The starting design was a nanobody (VHH) that sat across a helical stretch and a neighbouring loop and strand of an ABM domain-containing protein from Actinomycetes.

Target sequence: MSTSQKFVQIVDFETDRIDEMRALAEEGEQGFAGREDAPKRRLVLRDRNRPDHYLVVVEFDSYEAAMRNSESEETGKFAQRMAALCTRPPTFTDCDVVDAAEF

Starting binder: EVQLLESGGGEVQPGGSLRLSCAASGFTLAYSVMSWYRQAPGKQREWVSYILNERFIGYAESVKGRFTISRDNAKNTLYLQMSSLRAEDTAVYYCAKQRPAWIPSPDPDDVDVWGQGTLVTVKP

In silico complex, binder last:
Amino acid sequence: MSTSQKFVQIVDFETDRIDEMRALAEEGEQGFAGREDAPKRRLVLRDRNRPDHYLVVVEFDSYEAAMRNSESEETGKFAQRMAALCTRPPTFTDCDVVDAAEF
Amino acid sequence: EVQLLESGGGEVQPGGSLRLSCAASGFTLAYSVMSWYRQAPGKQREWVSYILNERFIGYAESVKGRFTISRDNAKNTLYLQMSSLRAEDTAVYYCAKQRPAWIPSPDPDDVDVWGQGTLVTVKP
Repeated sequence: MSTSQKFVQIVDFETDRIDEMRALAEEGEQGFAGREDAPKRRLVLRDRNRPDHYLVVVEFDSYEAAMRNSESEETGKFAQRMAALCTRPPTFTDCDVVDAAEF
Repeated sequence: EVQLLESGGGEVQPGGSLRLSCAASGFTLAYSVMSWYRQAPGKQREWVSYILNERFIGYAESVKGRFTISRDNAKNTLYLQMSSLRAEDTAVYYCAKQRPAWIPSPDPDDVDVWGQGTLVTVKP
């Protein structure tokens, strides 16, 4: 699998409303379906050591695709609705993928 | 076209108050992280405040307790209420739309769109 130019954003958030967050995420996926700059893969992780703490790993084909996605009004509306469900401001880490493997 | 137009600047005595406004057009302000920055003569542009929503607001330490950021989403307008103004608050104040649209950041390189600025002068 090629890892060059792939980009991952890690979203760190806390919520006591995870079911509403999941419903929102499901709605967002339907709204973004088929867009060239949409996320290609995501994992939602629950921190085993901190209740209500979650991480989302979101993969894009490139940093440029992720930036175009982040600039769309639909993404901004989704992000604001997500933030409204959080107990603190979410934080984000932007990463270039330097290696990947499937076993 | 996304545009930001600041107003409300002017001259004020030390200890005075001003309210800055920023009219946004070409996008829905409620869906963006919005910020205020300022640039004093001869200095780097510095972050002042952000608003993600009414629950998540941040201030630079130098203005905390004296400045209040707010917005009116129905008017698509951002505000900065400034009080207890000091000579060191003299600067051009800029309204900013952040990039990405939902990540608060003090880094000016993360700004998507800048306004043209409004001058605030606090007399010595």

CDR1 lay against the target helix around Glu73, CDR2 covered target residues from Gln80 to Pro89, and CDR3 reached from target Ser70 to Phe92. Numbering is sequential along each chain, not an antibody scheme. All structures and changes in binding described here were computed, and none was checked by experiment. Each variant was made from the template, the best design up to that point.

The first variant combined p.Phe27Leu, p.Ser32Thr, p.Phe56Pro and p.Arg99Tyr. Phe27 had grazed target Glu73, Ser32 had a backbone hydrogen bond to target Gln80, Phe56 had covered the target's Cys86–Pro89 loop, and Arg99 had a salt bridge to target Glu71. It ranked far lower and could not be placed reliably. Losing the aromatic contact or the charge pair may have mattered, but neither was isolated.

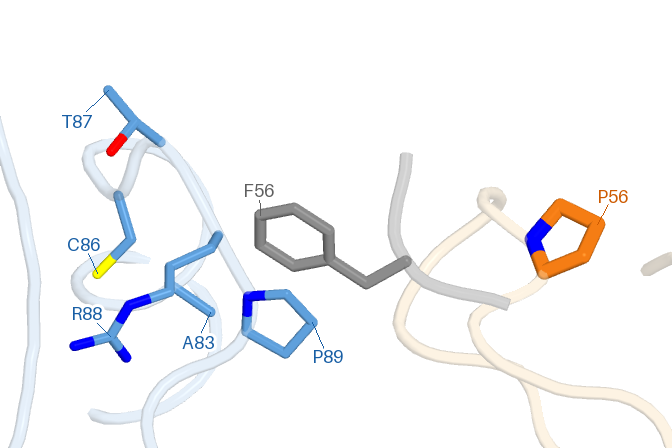
p.Phe56Pro overlaid on the template's pose beside target Cys86–Pro89, with the old side chain gray, the new one orange and target residues blue. Only one of the repeated predictions is pictured each time, with dashes for its possible hydrogen bonds; the text counts only contacts that most of the models share.

Next, p.Ser32Phe alone replaced the serine bonded to target Gln80. This was predicted to boost binding, and the variant became the template. Phe32 rested against target Glu73, suggesting that covering the helix was worth more than the hydrogen bond.

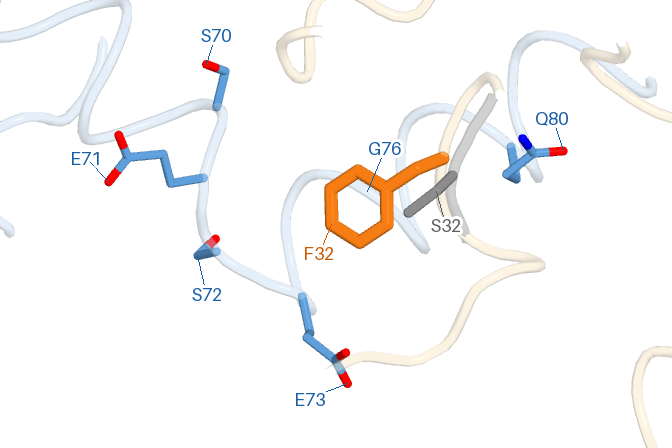
p.Ser32Phe with target Ser70–Glu73, Gly76 and Gln80.

Another variant carried p.Tyr50Glu, p.Arg55Thr, p.Arg99Gln and p.Trp102Ile. In the template, Tyr50 brushed target Pro89, and Arg99 brushed target Tyr63 and Met67. Arg55 hydrogen-bonded to the target backbone at Ala84 and Cys86, while Trp102 lay on target Ala79, Met82 and Pro90. The variant was predicted to bind far more weakly. Gln99 grazed target Met67 and the other new residues made no lasting contact, so lost hydrogen bonds and nonpolar packing probably contributed.

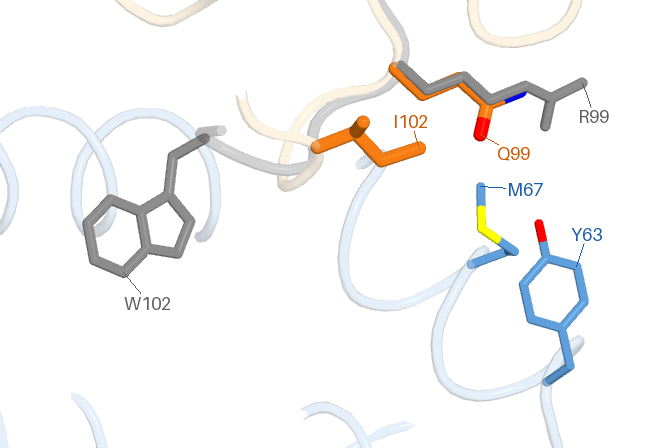
p.Trp102Ile and p.Arg99Gln with target Tyr63 and Met67, the template overlaid on the new pose.

The pair p.Tyr31Ile and p.Phe56Leu exchanged rings for aliphatic side chains. Tyr31 had lain along target Glu73, Gly76 and Lys77, and Phe56 on the target loop. The result ranked far lower, with no dependable binding position. Hydrophobicity alone apparently could not replace a flat ring at one or both sites.

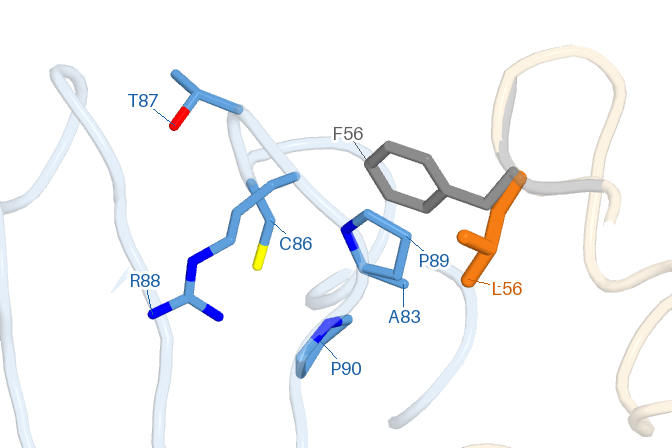
p.Phe56Leu overlaid on the template's pose, with target Ala83 and Cys86–Pro90.

With p.Thr28His, the residue replaced had held target Glu73 through backbone and side-chain hydrogen bonds. The mutation was predicted to diminish binding. His28 kept those bonds and added packing against the same glutamate, so the contacts did not explain the drop.

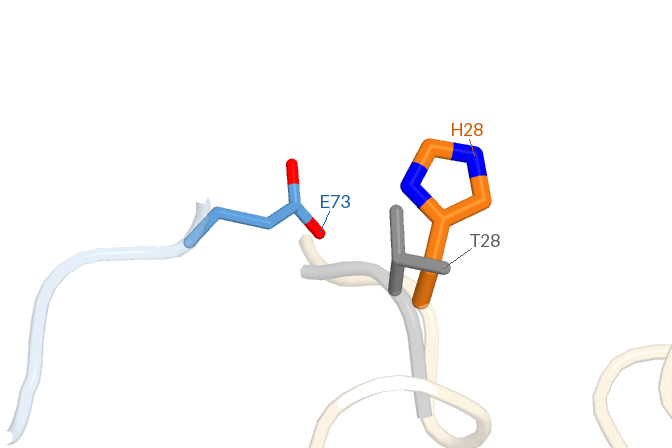
p.Thr28His beside target Glu73.

In CDR3, p.Pro100Tyr and p.Ala101Pro changed neighbours that both met target Ser70, the alanine only lightly. This variant was predicted to bind more tightly and became the template. Tyr100 lay against target Met67 and Phe92 and hydrogen-bonded to target Asp94, while Pro101 settled on target Ser70, Gly76 and Ala79. Binder Phe32 also gained target Ser72 and Gly76, and binder Lys97 bonded to the backbone of target Glu71. Tyrosine plausibly suited a nonpolar patch with an acidic edge, while the shifted proline took over contact with the helix.

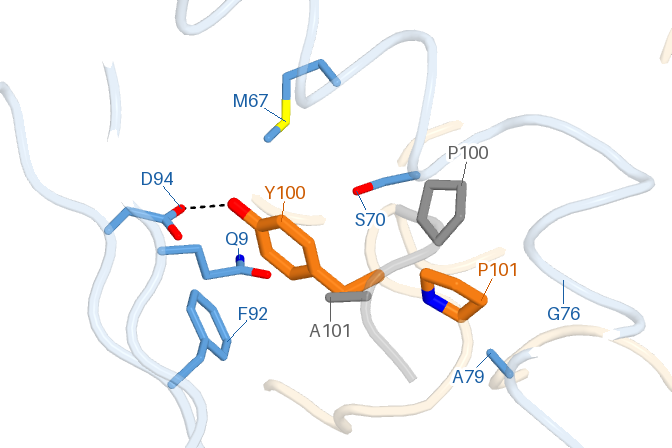
p.Pro100Tyr and p.Ala101Pro with target Met67, Ser70, Gly76, Ala79, Phe92 and Asp94, the template overlaid on the new pose.

The mutations p.Gln98Ser and p.Ile103Phe came together. Gln98 had no lasting target contact, whereas Ile103 sat on target Val11 and Pro90–Phe92. Predicted binding was essentially unchanged, and the template stayed. Ser98 remained uninvolved and Phe103 covered target Pro90–Phe92, apparently an even hydrophobic exchange. Elsewhere, binder Arg99 gained a backbone hydrogen bond to target Ser70, and binder Trp102 lost target Cys86.

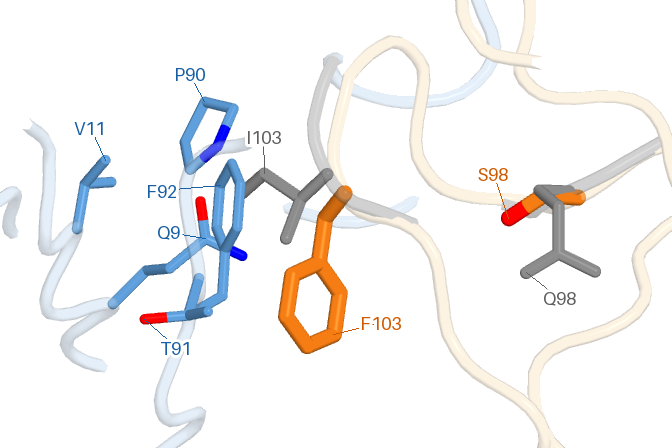
p.Ile103Phe and p.Gln98Ser with target Gln9, Val11 and Pro90–Phe92.

Both p.Gln98Ser and p.Ile103Phe then returned alongside p.Trp102Gly and p.Pro106Tyr. Trp102 had spread over target Val11, Ala79, Met82, Ala83, Cys86 and Pro90, while Pro106 had no stable contact. The variant ranked higher, and all four mutations entered the template. Gly102 only skimmed the surface, Ser98 and Tyr106 stayed off it, and Phe103 covered target Val11 and Pro90–Phe92. Binder Tyr100 added packing against target Asp94, although binder Tyr31, Phe32 and Lys97 lost contacts along target Glu71–Glu73. Removing the bulky tryptophan may have let its neighbours settle better, but its effect was not separated from that of Tyr106.

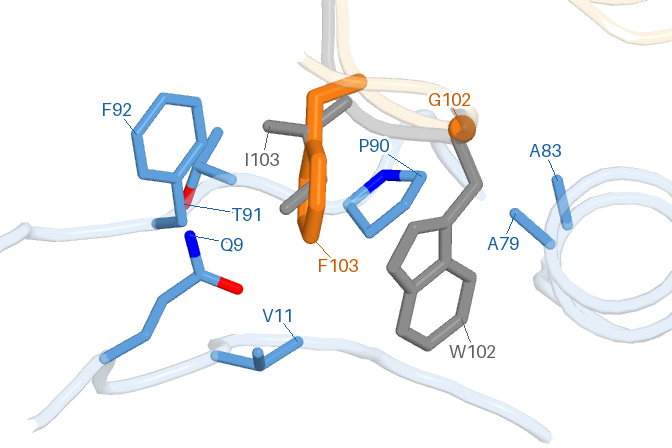
p.Ile103Phe and p.Trp102Gly with target Val11, Ala79, Ala83 and Pro90–Phe92.

All three CDRs changed with p.Tyr31Met, p.Arg55Phe, p.Phe56His and p.Pro101His. Tyr31 and Pro101 had rested on the target helix around Gly76, Arg55 had bonded to the target backbone, and Phe56 had covered the target loop. The combination was predicted to diminish binding sharply, and no reliable complex emerged. Phenylalanine could not donate arginine's hydrogen bonds, and His101 may have crowded the helix, though the cause remained unresolved.

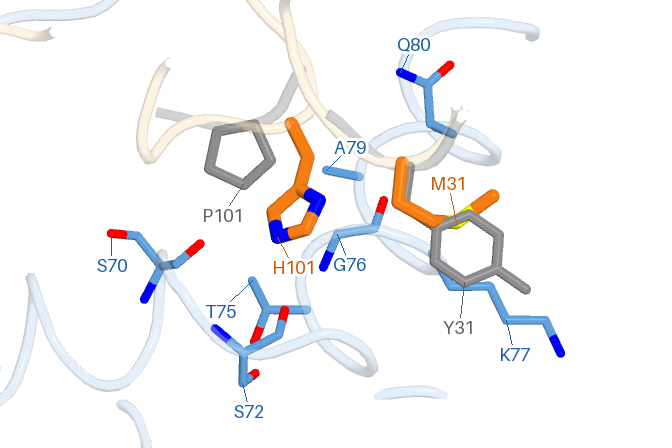
p.Pro101His and p.Tyr31Met overlaid on the template's pose, with target Ser70, Gly76, Lys77 and Ala79.

The mutation p.Ala30Gly trimmed a residue in glancing contact with target Gln80. It ranked about level with the template and was not kept. Gly30 made the same faint contact, suggesting that the methyl group contributed little.

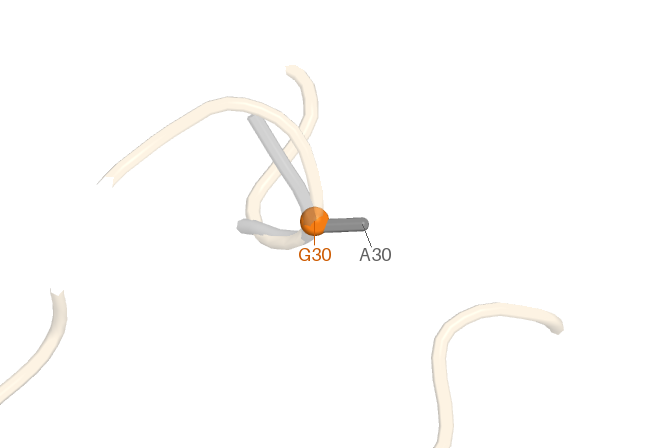
p.Ala30Gly, with no target residue near enough to draw.

Two rings were removed by p.Phe32Ala and p.Tyr100Gly. Phe32 had covered target Glu71, Glu73 and Gly76, and Tyr100 had engaged target Met67, Phe92 and Asp94. This variant was predicted to bind much more weakly. Ala32 recovered the backbone hydrogen bond to target Gln80, but Gly100 merely grazed target Ser70. Binder Arg99, Pro101 and Phe103 also lost packing, suggesting a loosened CDR3 that new contacts from binder Tyr31 and Phe56 did not offset.

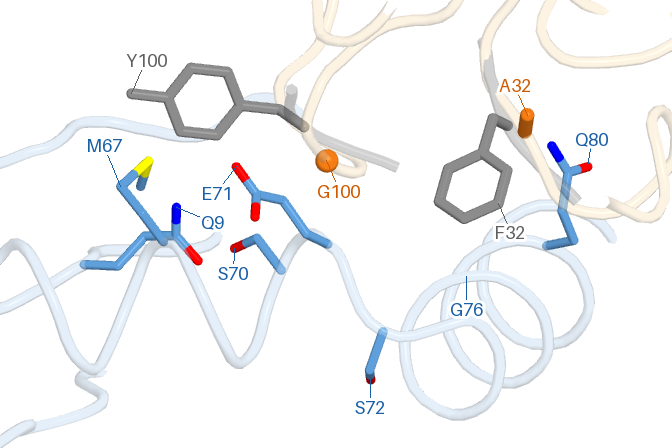
p.Phe32Ala and p.Tyr100Gly with target Met67, Ser70, Glu71, Gly76 and Gln80.

A further variant combined p.Tyr50Ala, p.Tyr100Leu, p.Gly102Ser and p.Phe103Thr. Tyr50 and Gly102 had touched the target only lightly, while Tyr100 and Phe103 had covered the patch around target Phe92. It ranked lower. Ala50 made no lasting contact, Leu100 and Ser102 made faint ones, and Thr103 kept only target Thr91. Binder Pro101 shifted onto target Phe92, but probably could not make up for the missing rings.

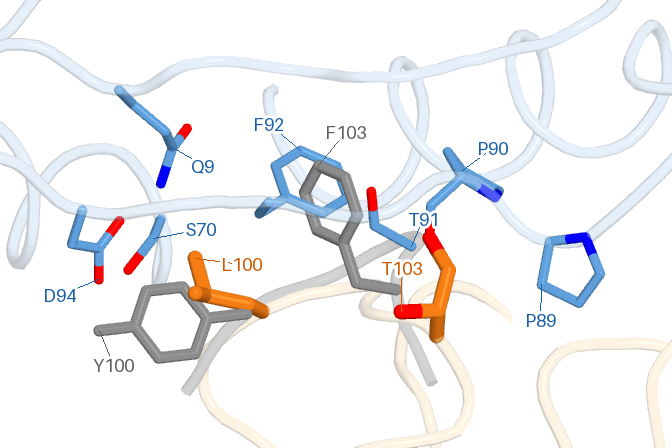
p.Tyr100Leu and p.Phe103Thr with target Ser70, Pro89–Phe92 and Asp94.

On its own, p.Tyr100Pro put the starting residue back in place of the ring spanning target Met67, Phe92 and Asp94. This was predicted to diminish binding greatly. Pro100 found no stable partner, supporting a major role for the tyrosine's contacts, though consecutive prolines may also have constrained the loop.

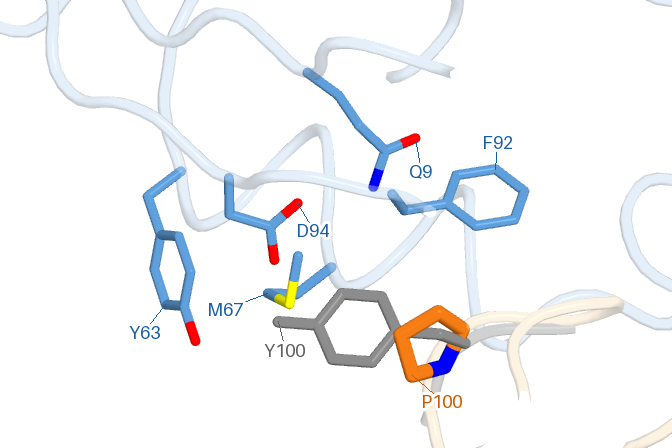
p.Tyr100Pro with target Gln9, Tyr63, Met67, Phe92 and Asp94.

Next came p.Arg99Lys with p.Gly102Gln. Arg99 had packing, a backbone hydrogen bond and a salt bridge with target Met67, Ser70 and Glu71, respectively, while Gly102 skimmed target Ala79, Ala83 and Pro90. The pair ranked far lower. Lys99 only brushed target Tyr63 and Ser70, Gln102 pressed on target Ala79 and Phe92, and binder Asp112 lost its packing against target Glu71. Positive charge alone may not have replaced arginine's reach and bonding geometry, or the glutamine may have displaced the loop.

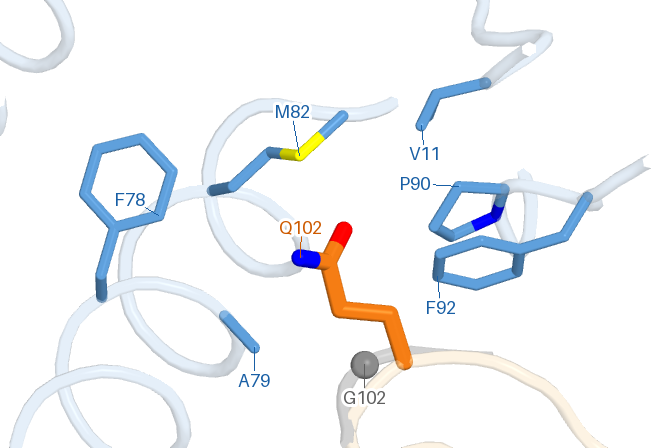
p.Gly102Gln with target Val11, Phe78, Ala79, Met82, Pro90 and Phe92.

The single mutation p.Tyr100Gly removed the side chain that met target Met67, Phe92 and Asp94. The variant was predicted to bind far more weakly. Gly100 just reached target Ser70, binder Phe32 and Pro101 lost target Gly76, and binder Phe103 lost target Val11. The tyrosine therefore seemed to help seat other residues as well.

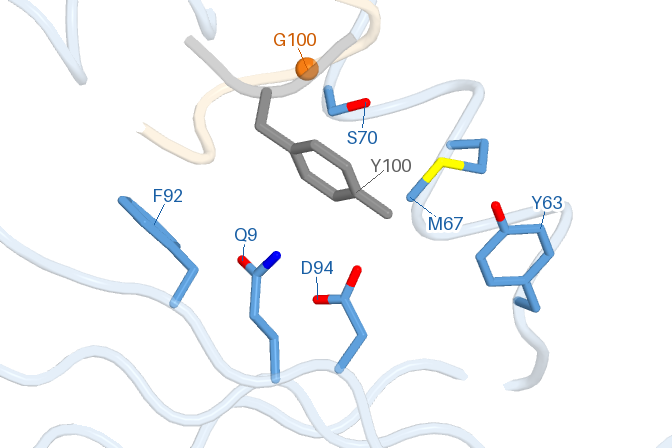
p.Tyr100Gly with target Met67, Ser70, Phe92 and Asp94.

Another combination was p.Tyr31Asn, p.Leu52His, p.Phe56Ile and p.Asp112Gly. Tyr31 had lain on target Gly76 and Lys77, Leu52 had a backbone hydrogen bond to target Gln80, Phe56 had covered the target loop, and Asp112 had sat against the like-charged target Glu71. It ranked far lower, and its placement was uncertain. Any relief of charge repulsion was presumably outweighed by lost packing.

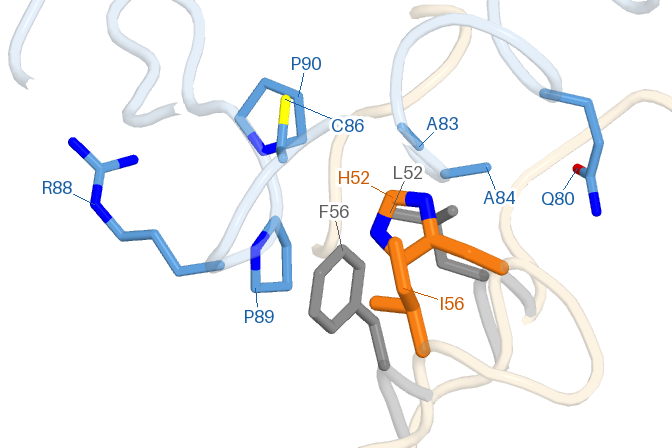
p.Phe56Ile and p.Leu52His overlaid on the template's pose, with target Gln80, Ala83, Cys86, Arg88 and Pro89.

The best design overall carried p.Ser32Phe, p.Gln98Ser, p.Pro100Tyr, p.Ala101Pro, p.Trp102Gly, p.Ile103Phe and p.Pro106Tyr. It was predicted to bind far more tightly than the starting design, with a confidently modelled interface.

Final binder: EVQLLESGGGEVQPGGSLRLSCAASGFTLAYFVMSWYRQAPGKQREWVSYILNERFIGYAESVKGRFTISRDNAKNTLYLQMSSLRAEDTAVYYCAKSRYPGFPSYDPDDVDVWGQGTLVTVKP

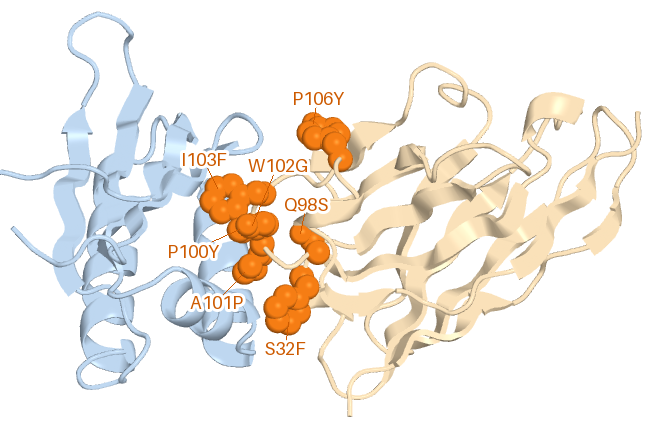
The final complex, with the target pale blue, the binder pale orange and side chains that differ from the start as orange spheres.

For this target, the predictions favored aromatic rings spread over the helix, loop and strand. The clearest cases were binder Tyr100, with its ring on target Met67 and Phe92 and a hydrogen bond to target Asp94, and binder Phe32 beside target Glu73. Around Tyr100, the preferred CDR3 had a compact Pro101, a minimal Gly102 and a large hydrophobic residue at 103, where isoleucine and phenylalanine appeared comparable.

The predictions also favored keeping the binder's Tyr31 and Phe56 rings, Arg55 for the target backbone and Arg99 for target Glu71, although that evidence came only from combined mutations. They disfavored histidine in place of binder Thr28, glycine or proline in place of Tyr100, and replacing several interface rings at once with smaller side chains.